The starting design was an antibody Fv modelled against a DUF3553 domain-containing protein from Desulfobulbales.

Target: MTSLLHAGENVRHNKKADWGIGKIVTVEKGGTIRVIFEGNKNVSIAKGSKYLTRIPTVSEKEGPKK

Starting Fv: VH: EVQLLESGPELVRLGASVKVSCKASGYTFTDSAMYWVKQSHGKSLEWIGYIFPINRRTSYNQKFKGKATLTVDKSSSTAFMHLNSLTSEDSAVYYCAREVLDDNTYDSYFYWGQGTSVTVSS VL: DIVMTQAAPSVPVTPGESVSISCRSSKSLLDNTGKNFLYWFLQRPGQSPQLLIYRASKRASGVPDRFSGSGSGTAFTLRISKVEAEDVGVYYCMQDFEDPDTFGGGTKLDVK

Modelled complex:
Amino acid sequence: MTSLLHAGENVRHNKKADWGIGKIVTVEKGGTIRVIFEGNKNVSIAKGSKYLTRIPTVSEKEGPKK
Amino acid sequence: EVQLLESGPELVRLGASVKVSCKASGYTFTDSAMYWVKQSHGKSLEWIGYIFPINRRTSYNQKFKGKATLTVDKSSSTAFMHLNSLTSEDSAVYYCAREVLDDNTYDSYFYWGQGTSVTVSS
Amino acid sequence: DIVMTQAAPSVPVTPGESVSISCRSSKSLLDNTGKNFLYWFLQRPGQSPQLLIYRASKRASGVPDRFSGSGSGTAFTLRISKVEAEDVGVYYCMQDFEDPDTFGGGTKLDVK
């Protein structure tokens, strides 16, 4: 479980399941994270790392065999 | 109406464990975080931790790591706090509290259960 | 952890008078969008805490306008004008700027 979030990562909101998948636009110094969710929903989320969970990459989901 | 109904008072022995429940009604259980707070007699309030029911992600106050375990049962809309290895310092009133995040402003509001008294006897 | 300090453990007040309760934090609670992550709760005798003020200055639903919050950064004040007998209890400030949330030690409003 990695707590650091970066611009460009895909996330879900821990309380707003109907917002779908968001992409992080910026991670601000004060902890606010700007995210664009499905349907062009542009939100700024104070304490973003508390309320956002990263979606794992394809390699993490499948697990390497090699 | 939103309600958080905690389980009744507990009298338990030193070294035992206790599980306090907090049944939520009047809102969609997975839309809010559930906090747990300790209040020792005549003292201030201490956050124990919180859990997001949607994905069971938790965060603990370091002081309570190893002492408290937070879980949820989504089907019954109930949050639980398990305290292990009880000592007299664990005697307190324990509150659950719902954190609601405003859809527009992202301000947090807190709504509290009635509290569960836990008394640890020798 | 952010330390929240309420210097006065109690404040005596006569009904109808006004009172101010102070709270200081060891770290600024002001974020880069201008929000202060500071709350005030009232715990009446025998009851659970009740939210009064959020974001330092906003009244929660159903809270009378005689309660007001002010301050920013590291210093905050709860003002209660025209105190009523039902205002008796312990007032706590709390921060949720960073985990763990922390409370002040409380200030008992001793109405009489």

All structures and binding verdicts here were computed, and none was tested experimentally. Numbering runs sequentially along each chain rather than by an antibody scheme, and residues without a VH or VL label are the target's.

The Fv sat on a lysine-rich face. VH Glu99 formed salt bridges with Lys15 and Lys50, VH Asp103 with Lys16, and VL Asp96 with Lys47. CDR-H2 covered the Asn14 loop and the Ser49 to Thr53 stretch, while CDR-L1 reached Glu28.

## Step 1: VH Ala33

On a quick pass, VH Ala33 to Asp seemed to hurt predicted binding. The alanine had only grazed Lys15, and the variant could not be placed reliably. Despite the nearby lysines, there may have been too little room or solvent for a carboxylate.

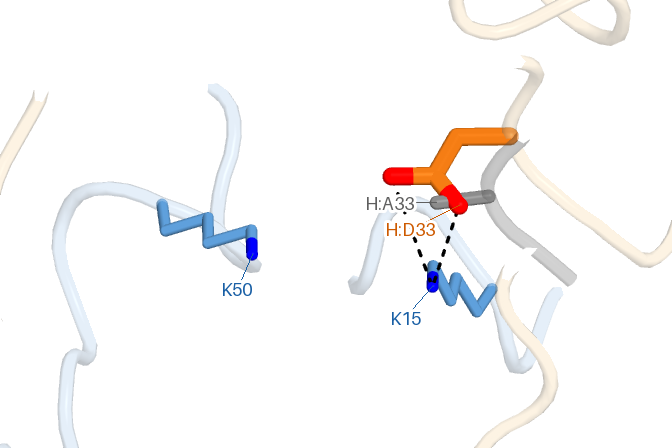
VH Ala33 to Asp near Lys15 and Lys50, with the old side chain gray, the new one orange and target residues blue. Only one of the repeated predictions is pictured each time, with dashes for its possible hydrogen bonds; only those that persist from model to model count as bonds in the text.

## Step 2: VH Tyr35

VH Tyr35 to Arg was a predicted setback. The tyrosine had hydrogen-bonded to Lys50, whereas the variant had no dependable binding mode. Arginine would bring positive charge toward that lysine, a plausible cause.

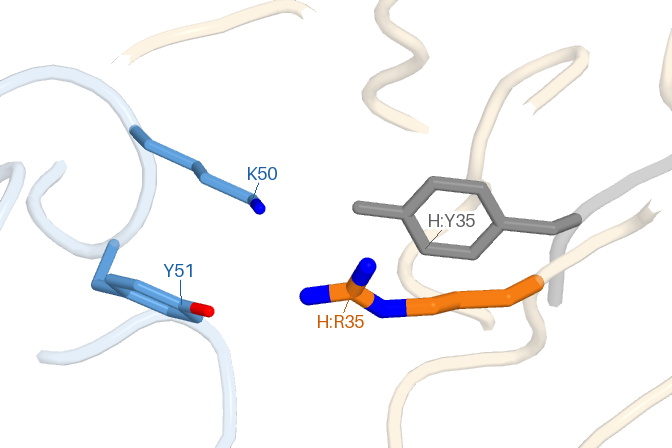
VH Tyr35 to Arg with Lys50 and Tyr51.

## Step 3: Four polar and aromatic sites

VH Asp31 to Ser, Asn55 to Asp and Asp103 to Asn were evaluated with VL Phe97 to Leu, and the computed call was unfavorable. The placement became uncertain. VH Asn55 had hydrogen-bonded to Asn14 and Thr53, and VH Asp103 had paired with Lys16; the other two made only glancing contacts. Losing a side-chain donor and a salt bridge could both matter, but neither was isolated.

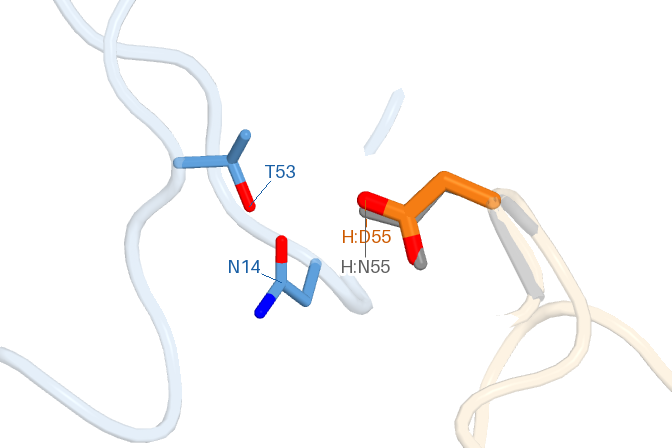
VH Asn55 to Asp, overlaid on the earlier pose, with Asn14 and Thr53.

## Step 4: VL Asp96

With VL Asp96 to Trp, predicted affinity fell. The aspartate had held Lys47 through a salt bridge and a backbone hydrogen bond. The variant did not dock convincingly, probably because a bulky, neutral indole cannot replace that charge pairing.

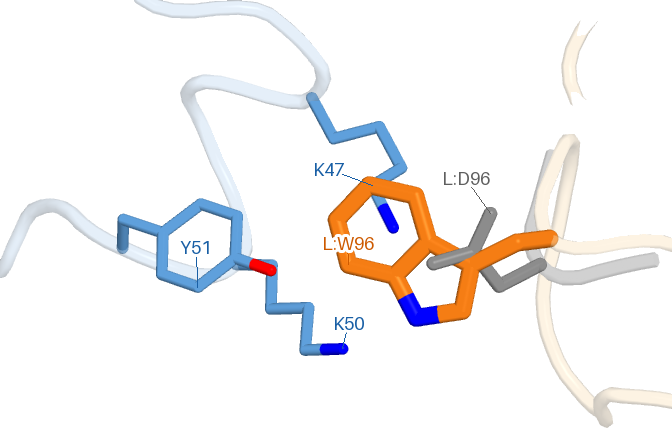
VL Asp96 to Trp, overlaid on the earlier pose, with Lys47, Lys50 and Tyr51.

## Step 5: Heavy-chain loops and CDR-L1

VH Thr30 to Ile, Arg57 to Trp and Val100 to Ala, applied with VL Phe37 to Thr, yielded a looser predicted binder. No trustworthy complex emerged. VH Arg57 had hydrogen-bonded to the backbone of Ser49 and Leu52, and VL Phe37 had rested against Ala46 and Lys47. They were likelier causes than the two marginal contacts, though untested singly.

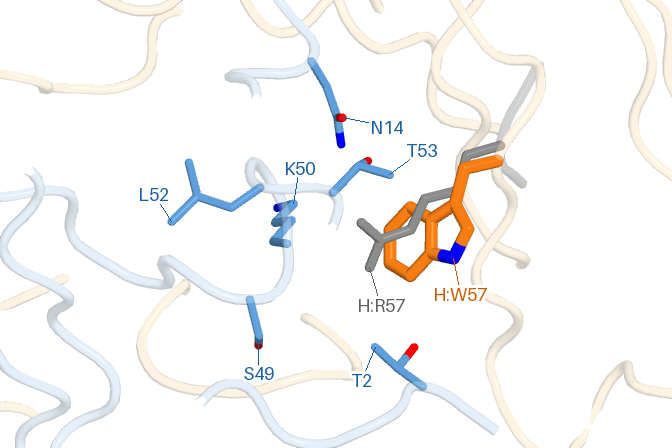
VH Arg57 to Trp with Asn14, Ser49, Leu52 and Thr53.

## Step 6: VH Leu101

The VH Leu101 to Phe variant was predicted to be neither stronger nor weaker than the baseline, and was set aside. The ring kept leucine's contacts with Lys15 and Tyr51 and added His13 and Lys16, but VH Glu99 lost its salt bridge to Lys50. Extra contact here brought no net gain.

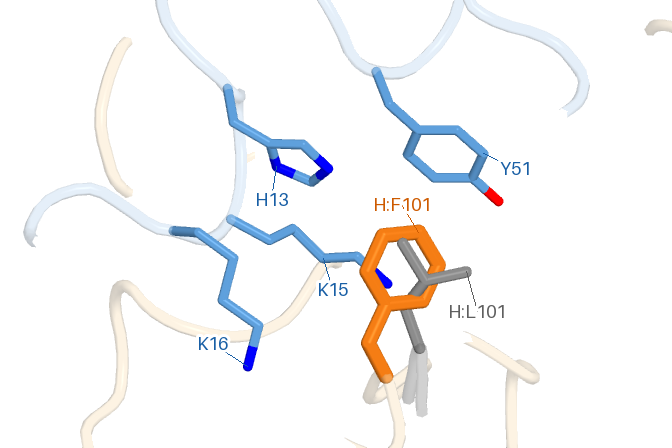
VH Leu101 to Phe with His13, Lys15, Lys16 and Tyr51.

## Step 7: VH Ile54

VH Ile54 to Leu seemed to help predicted binding greatly, and became the baseline. Isoleucine had lain against Asn14 and Ala17; leucine kept both and also reached Lys15. Moving the branch one carbon outward presumably fitted the same nonpolar volume more closely to this loop.

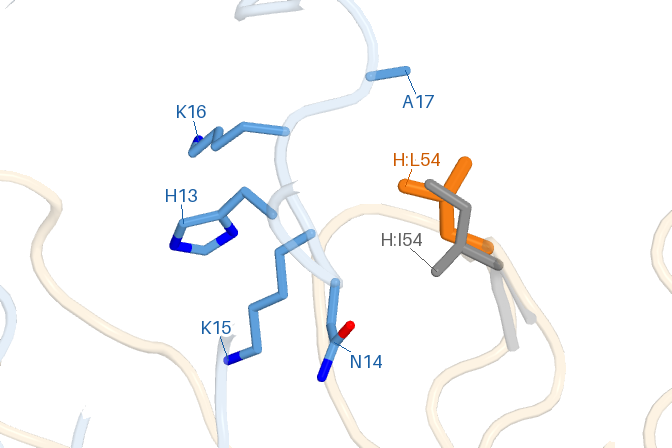
VH Ile54 to Leu with Asn14, Lys15 and Ala17.

## Step 8: VL Asn32

VL Asn32 to Asp was a neutral change in the prediction and was not kept. In this baseline, asparagine only brushed Glu28 and Gly30. Aspartate settled against Gly30 and hydrogen-bonded to its backbone and to Thr32, but repulsion from nearby Glu28 may have cancelled the benefit.

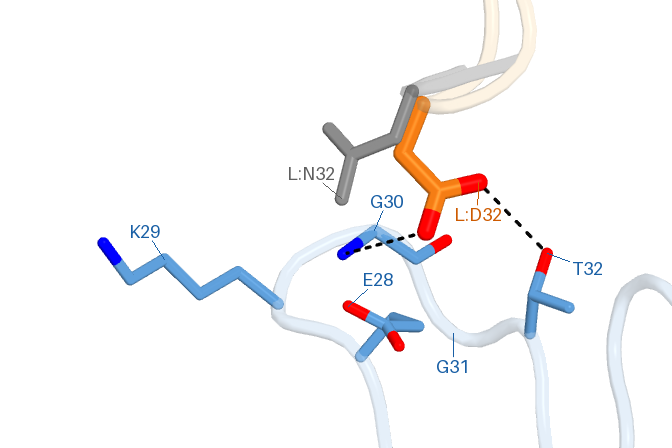
VL Asn32 to Asp with Glu28, Gly30 and Thr32.

## Step 9: CDR-H1, H2 and L1

For VH Asp31 to Trp, Phe52 to Ile and Ser59 to Val with VL Asn32 to Gln, the computed call was strongly unfavorable. The Fv found no reliable seat. VH Phe52 had spanned Asn14, Lys15, Lys50 and Tyr51, while the others contacted little or nothing. Losing that broad ring was the main suspect, though not isolated.

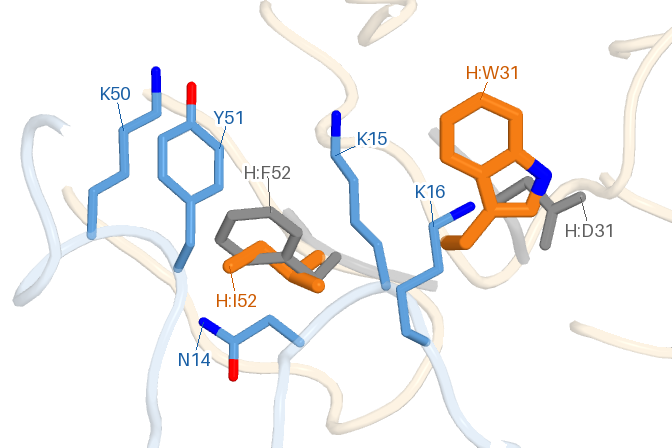
VH Phe52 to Ile and Asp31 to Trp, overlaid on the earlier pose, with Asn14, Lys15, Lys50 and Tyr51.

## Step 10: Across the VH loops

With VH Ser32 to Pro, Phe52 to His, Arg57 to Asn and Ser108 to Leu, predicted affinity fell sharply. The binding mode was unresolved. Histidine is smaller and more polar than phenylalanine, and asparagine is probably too short for the hydrogen bonds VH Arg57 made to Ser49, Leu52 and Thr53. The serines had little contact, although proline could also have distorted CDR-H1.

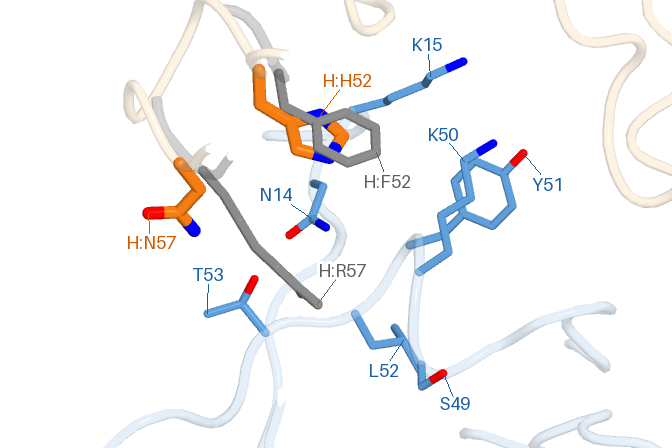
VH Phe52 to His and Arg57 to Asn, overlaid on the earlier pose, with Asn14, Lys15 and Ser49 through Thr53.

## Step 11: Four packing residues

VH Tyr50 to Trp, Leu54 to Tyr and Tyr106 to Ser, applied with VL Phe37 to Tyr, yielded a much looser predicted binder. The originals had contacted Lys50, the Asn14 loop, Ile45 and Ala46/Lys47, respectively; none of the replacements held a steady contact. The Fv shifted, breaking hydrogen bonds from VH Asn55, Arg57 and Glu99. The combined size changes probably spoiled the fit.

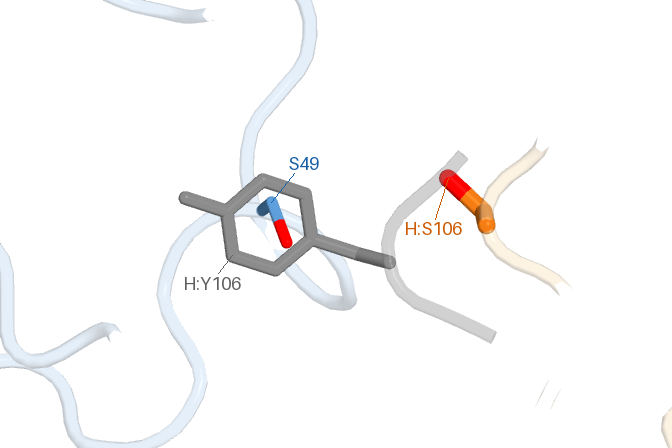
VH Tyr106 to Ser near Ser49, with the old binder overlaid on the new pose.

## Step 12: CDR-H3 and VL Asn32

The variant combining VH Leu101 to Gly, Thr105 to Ser and Phe110 to Tyr with VL Asn32 to Asp was the stronger predicted binder, and became the baseline. Glycine gave up the contacts with Lys15 and Tyr51, serine grazed Ala46, and VH position 110 stayed clear of the target. VL Asp32, still near Glu28, hydrogen-bonded to the backbone from Gly30 through Thr32.

Elsewhere, VH Asp31 gained a backbone hydrogen bond to Lys15, and VH Tyr35 leaned on Lys50. VH Glu99 gained packing against Lys15 but lost its backbone bond there and its Lys50 salt bridge. Since VL Asp32 alone had been neutral, the gain probably involved CDR-H3, though no single mutation could be credited.

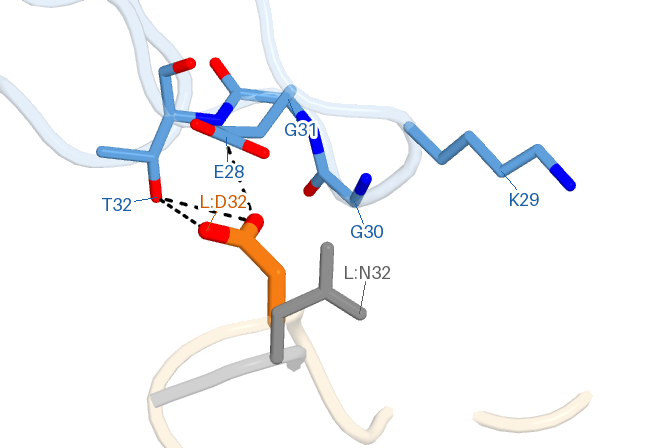
VL Asn32 to Asp with Glu28 through Thr32.

## Step 13: VL Thr33

VL Thr33 to Lys seemed neutral for predicted binding and was dropped. Either side chain lay against the target's Thr32, and the added charge found no partner. VH Tyr35 lost its packing with Lys50 at no evident cost.

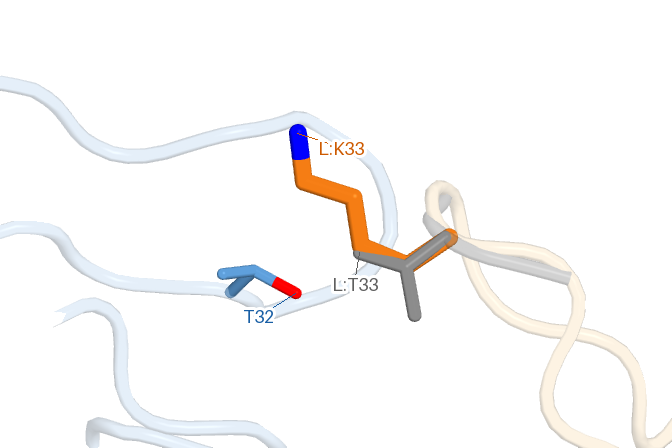
VL Thr33 to Lys with the target's Thr32.

## Step 14: VH Val100

VH Val100 to Ile was a neutral change by prediction, so the baseline stood. Neither residue engaged the target steadily, which would explain why an extra methyl group mattered little.

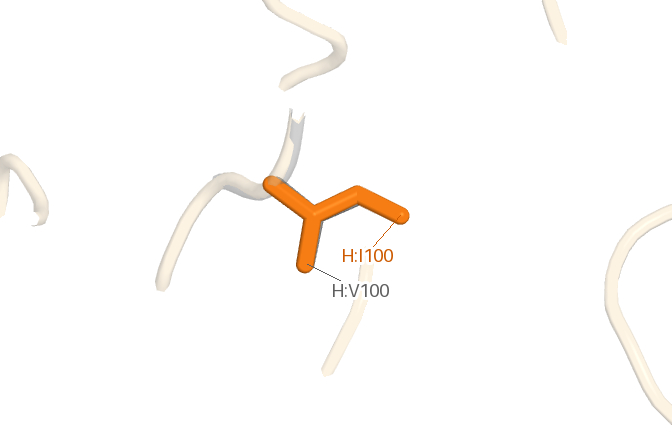
VH Val100 to Ile, with no target residue close enough to draw.

## Step 15: VH Tyr109

For VH Tyr109 to Leu, the computed call was favorable, and it joined the baseline. Neither side chain had a lasting target contact. VH Tyr106 came to rest on Ala46, while the contacts gained by VH Asp31, Tyr35 and Glu99 in step 12 disappeared. These contacts did not explain the gain; an indirect effect on CDR-H3 shape was possible.

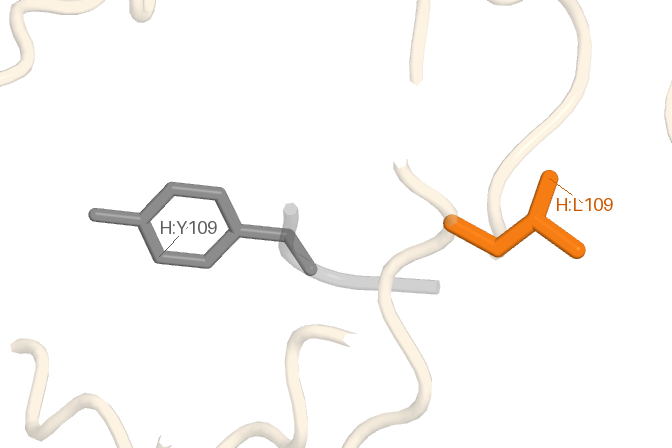
VH Tyr109 to Leu, with the old binder overlaid on the new pose and no target residue nearby.

## Step 16: VH Glu99

With VH Glu99 to Val, predicted affinity fell steeply. Glutamate had formed a salt bridge with Lys15 and both hydrogen-bonded to and lain against Tyr51. Valine merely rested on Lys15, and VH Asp103 lost contact with Trp19. The lysine evidently needed a charged partner more than nonpolar cover.

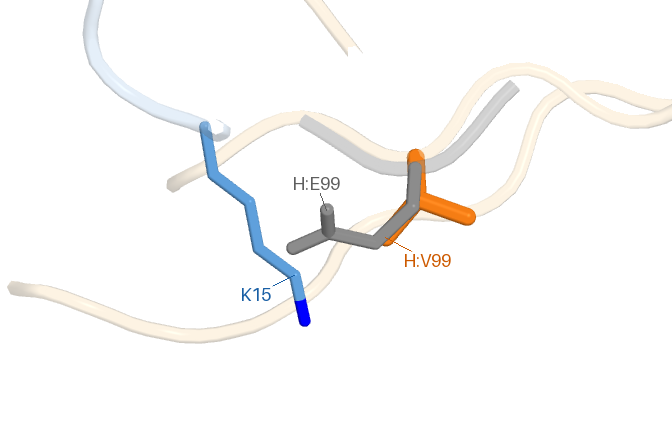
VH Glu99 to Val near Lys15, with the old binder overlaid on the new pose.

## Step 17: CDR-H3 and VL Asp32

VH Val100 to Ile, Gly101 to Leu and Ser105 to Ile, applied with VL Asp32 to Asn, yielded a much looser predicted binder and were discarded. VH Leu101 only skimmed Lys15, and VH Ile105 lost serine's contact with Tyr51. VL Asn32 exchanged hydrogen bonds to Gly30 and Thr32 for ones to Glu28 and Lys29. VH Glu99 regained Lys50, but VH Asp103 left Trp19 and VH Tyr106 left Ala46. The swaps at VH 100 and VL 32 had each been neutral in earlier backgrounds, so bulk at VH 101 and 105 was the likelier cause.

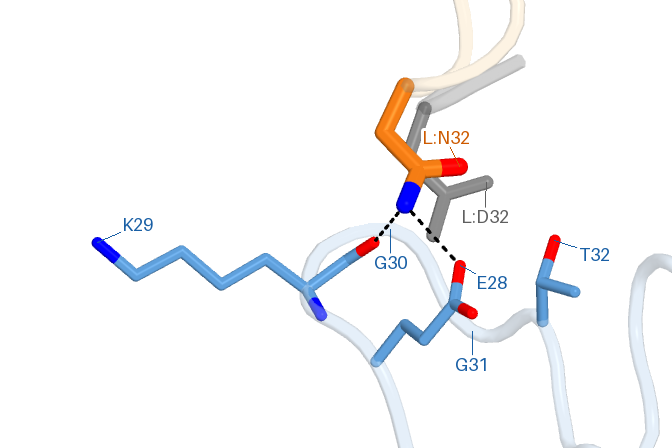
VL Asp32 to Asn with Glu28 through Thr32.

## The resulting design

The best design came from step 15 and carried VH Ile54 to Leu, Leu101 to Gly, Thr105 to Ser, Tyr109 to Leu and Phe110 to Tyr, plus VL Asn32 to Asp. It was predicted to bind far better than the start, with a confidently modelled interface.

Final Fv: VH: EVQLLESGPELVRLGASVKVSCKASGYTFTDSAMYWVKQSHGKSLEWIGYIFPLNRRTSYNQKFKGKATLTVDKSSSTAFMHLNSLTSEDSAVYYCAREVGDDNSYDSLYYWGQGTSVTVSS VL: DIVMTQAAPSVPVTPGESVSISCRSSKSLLDDTGKNFLYWFLQRPGQSPQLLIYRASKRASGVPDRFSGSGSGTAFTLRISKVEAEDVGVYYCMQDFEDPDTFGGGTKLDVK

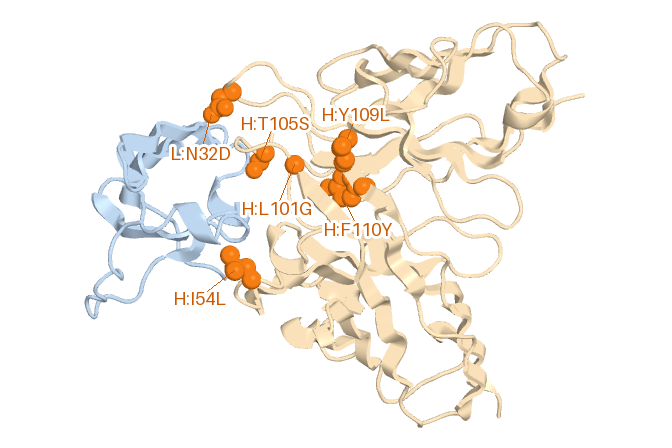
The final complex, with the target pale blue, the binder pale orange and the side chains that differ from the start as orange spheres.

## What the target wants

The predictions favored acids facing the target's lysines: VH Glu99 at Lys15, VL Asp96 at Lys47 and, on less direct evidence, VH Asp103 at Lys16. They also favored leucine at VH 54 against the Asn14 loop, and tyrosine at VH 35 to hydrogen-bond with Lys50.

Combined mutations suggested keeping the rings of VH Tyr50, VH Phe52, VH Tyr106 and VL Phe37, and the hydrogen-bonding side chains of VH Asn55 and Arg57. Small residues at VH 101 and 105 were favored as part of a set, and leucine at VH 109 helped without direct contact.

The predictions argued against arginine at VH 35, nonpolar replacements for the lysine-paired acids, and assuming that any nearby lysine invites another acid, as VH Asp33 showed.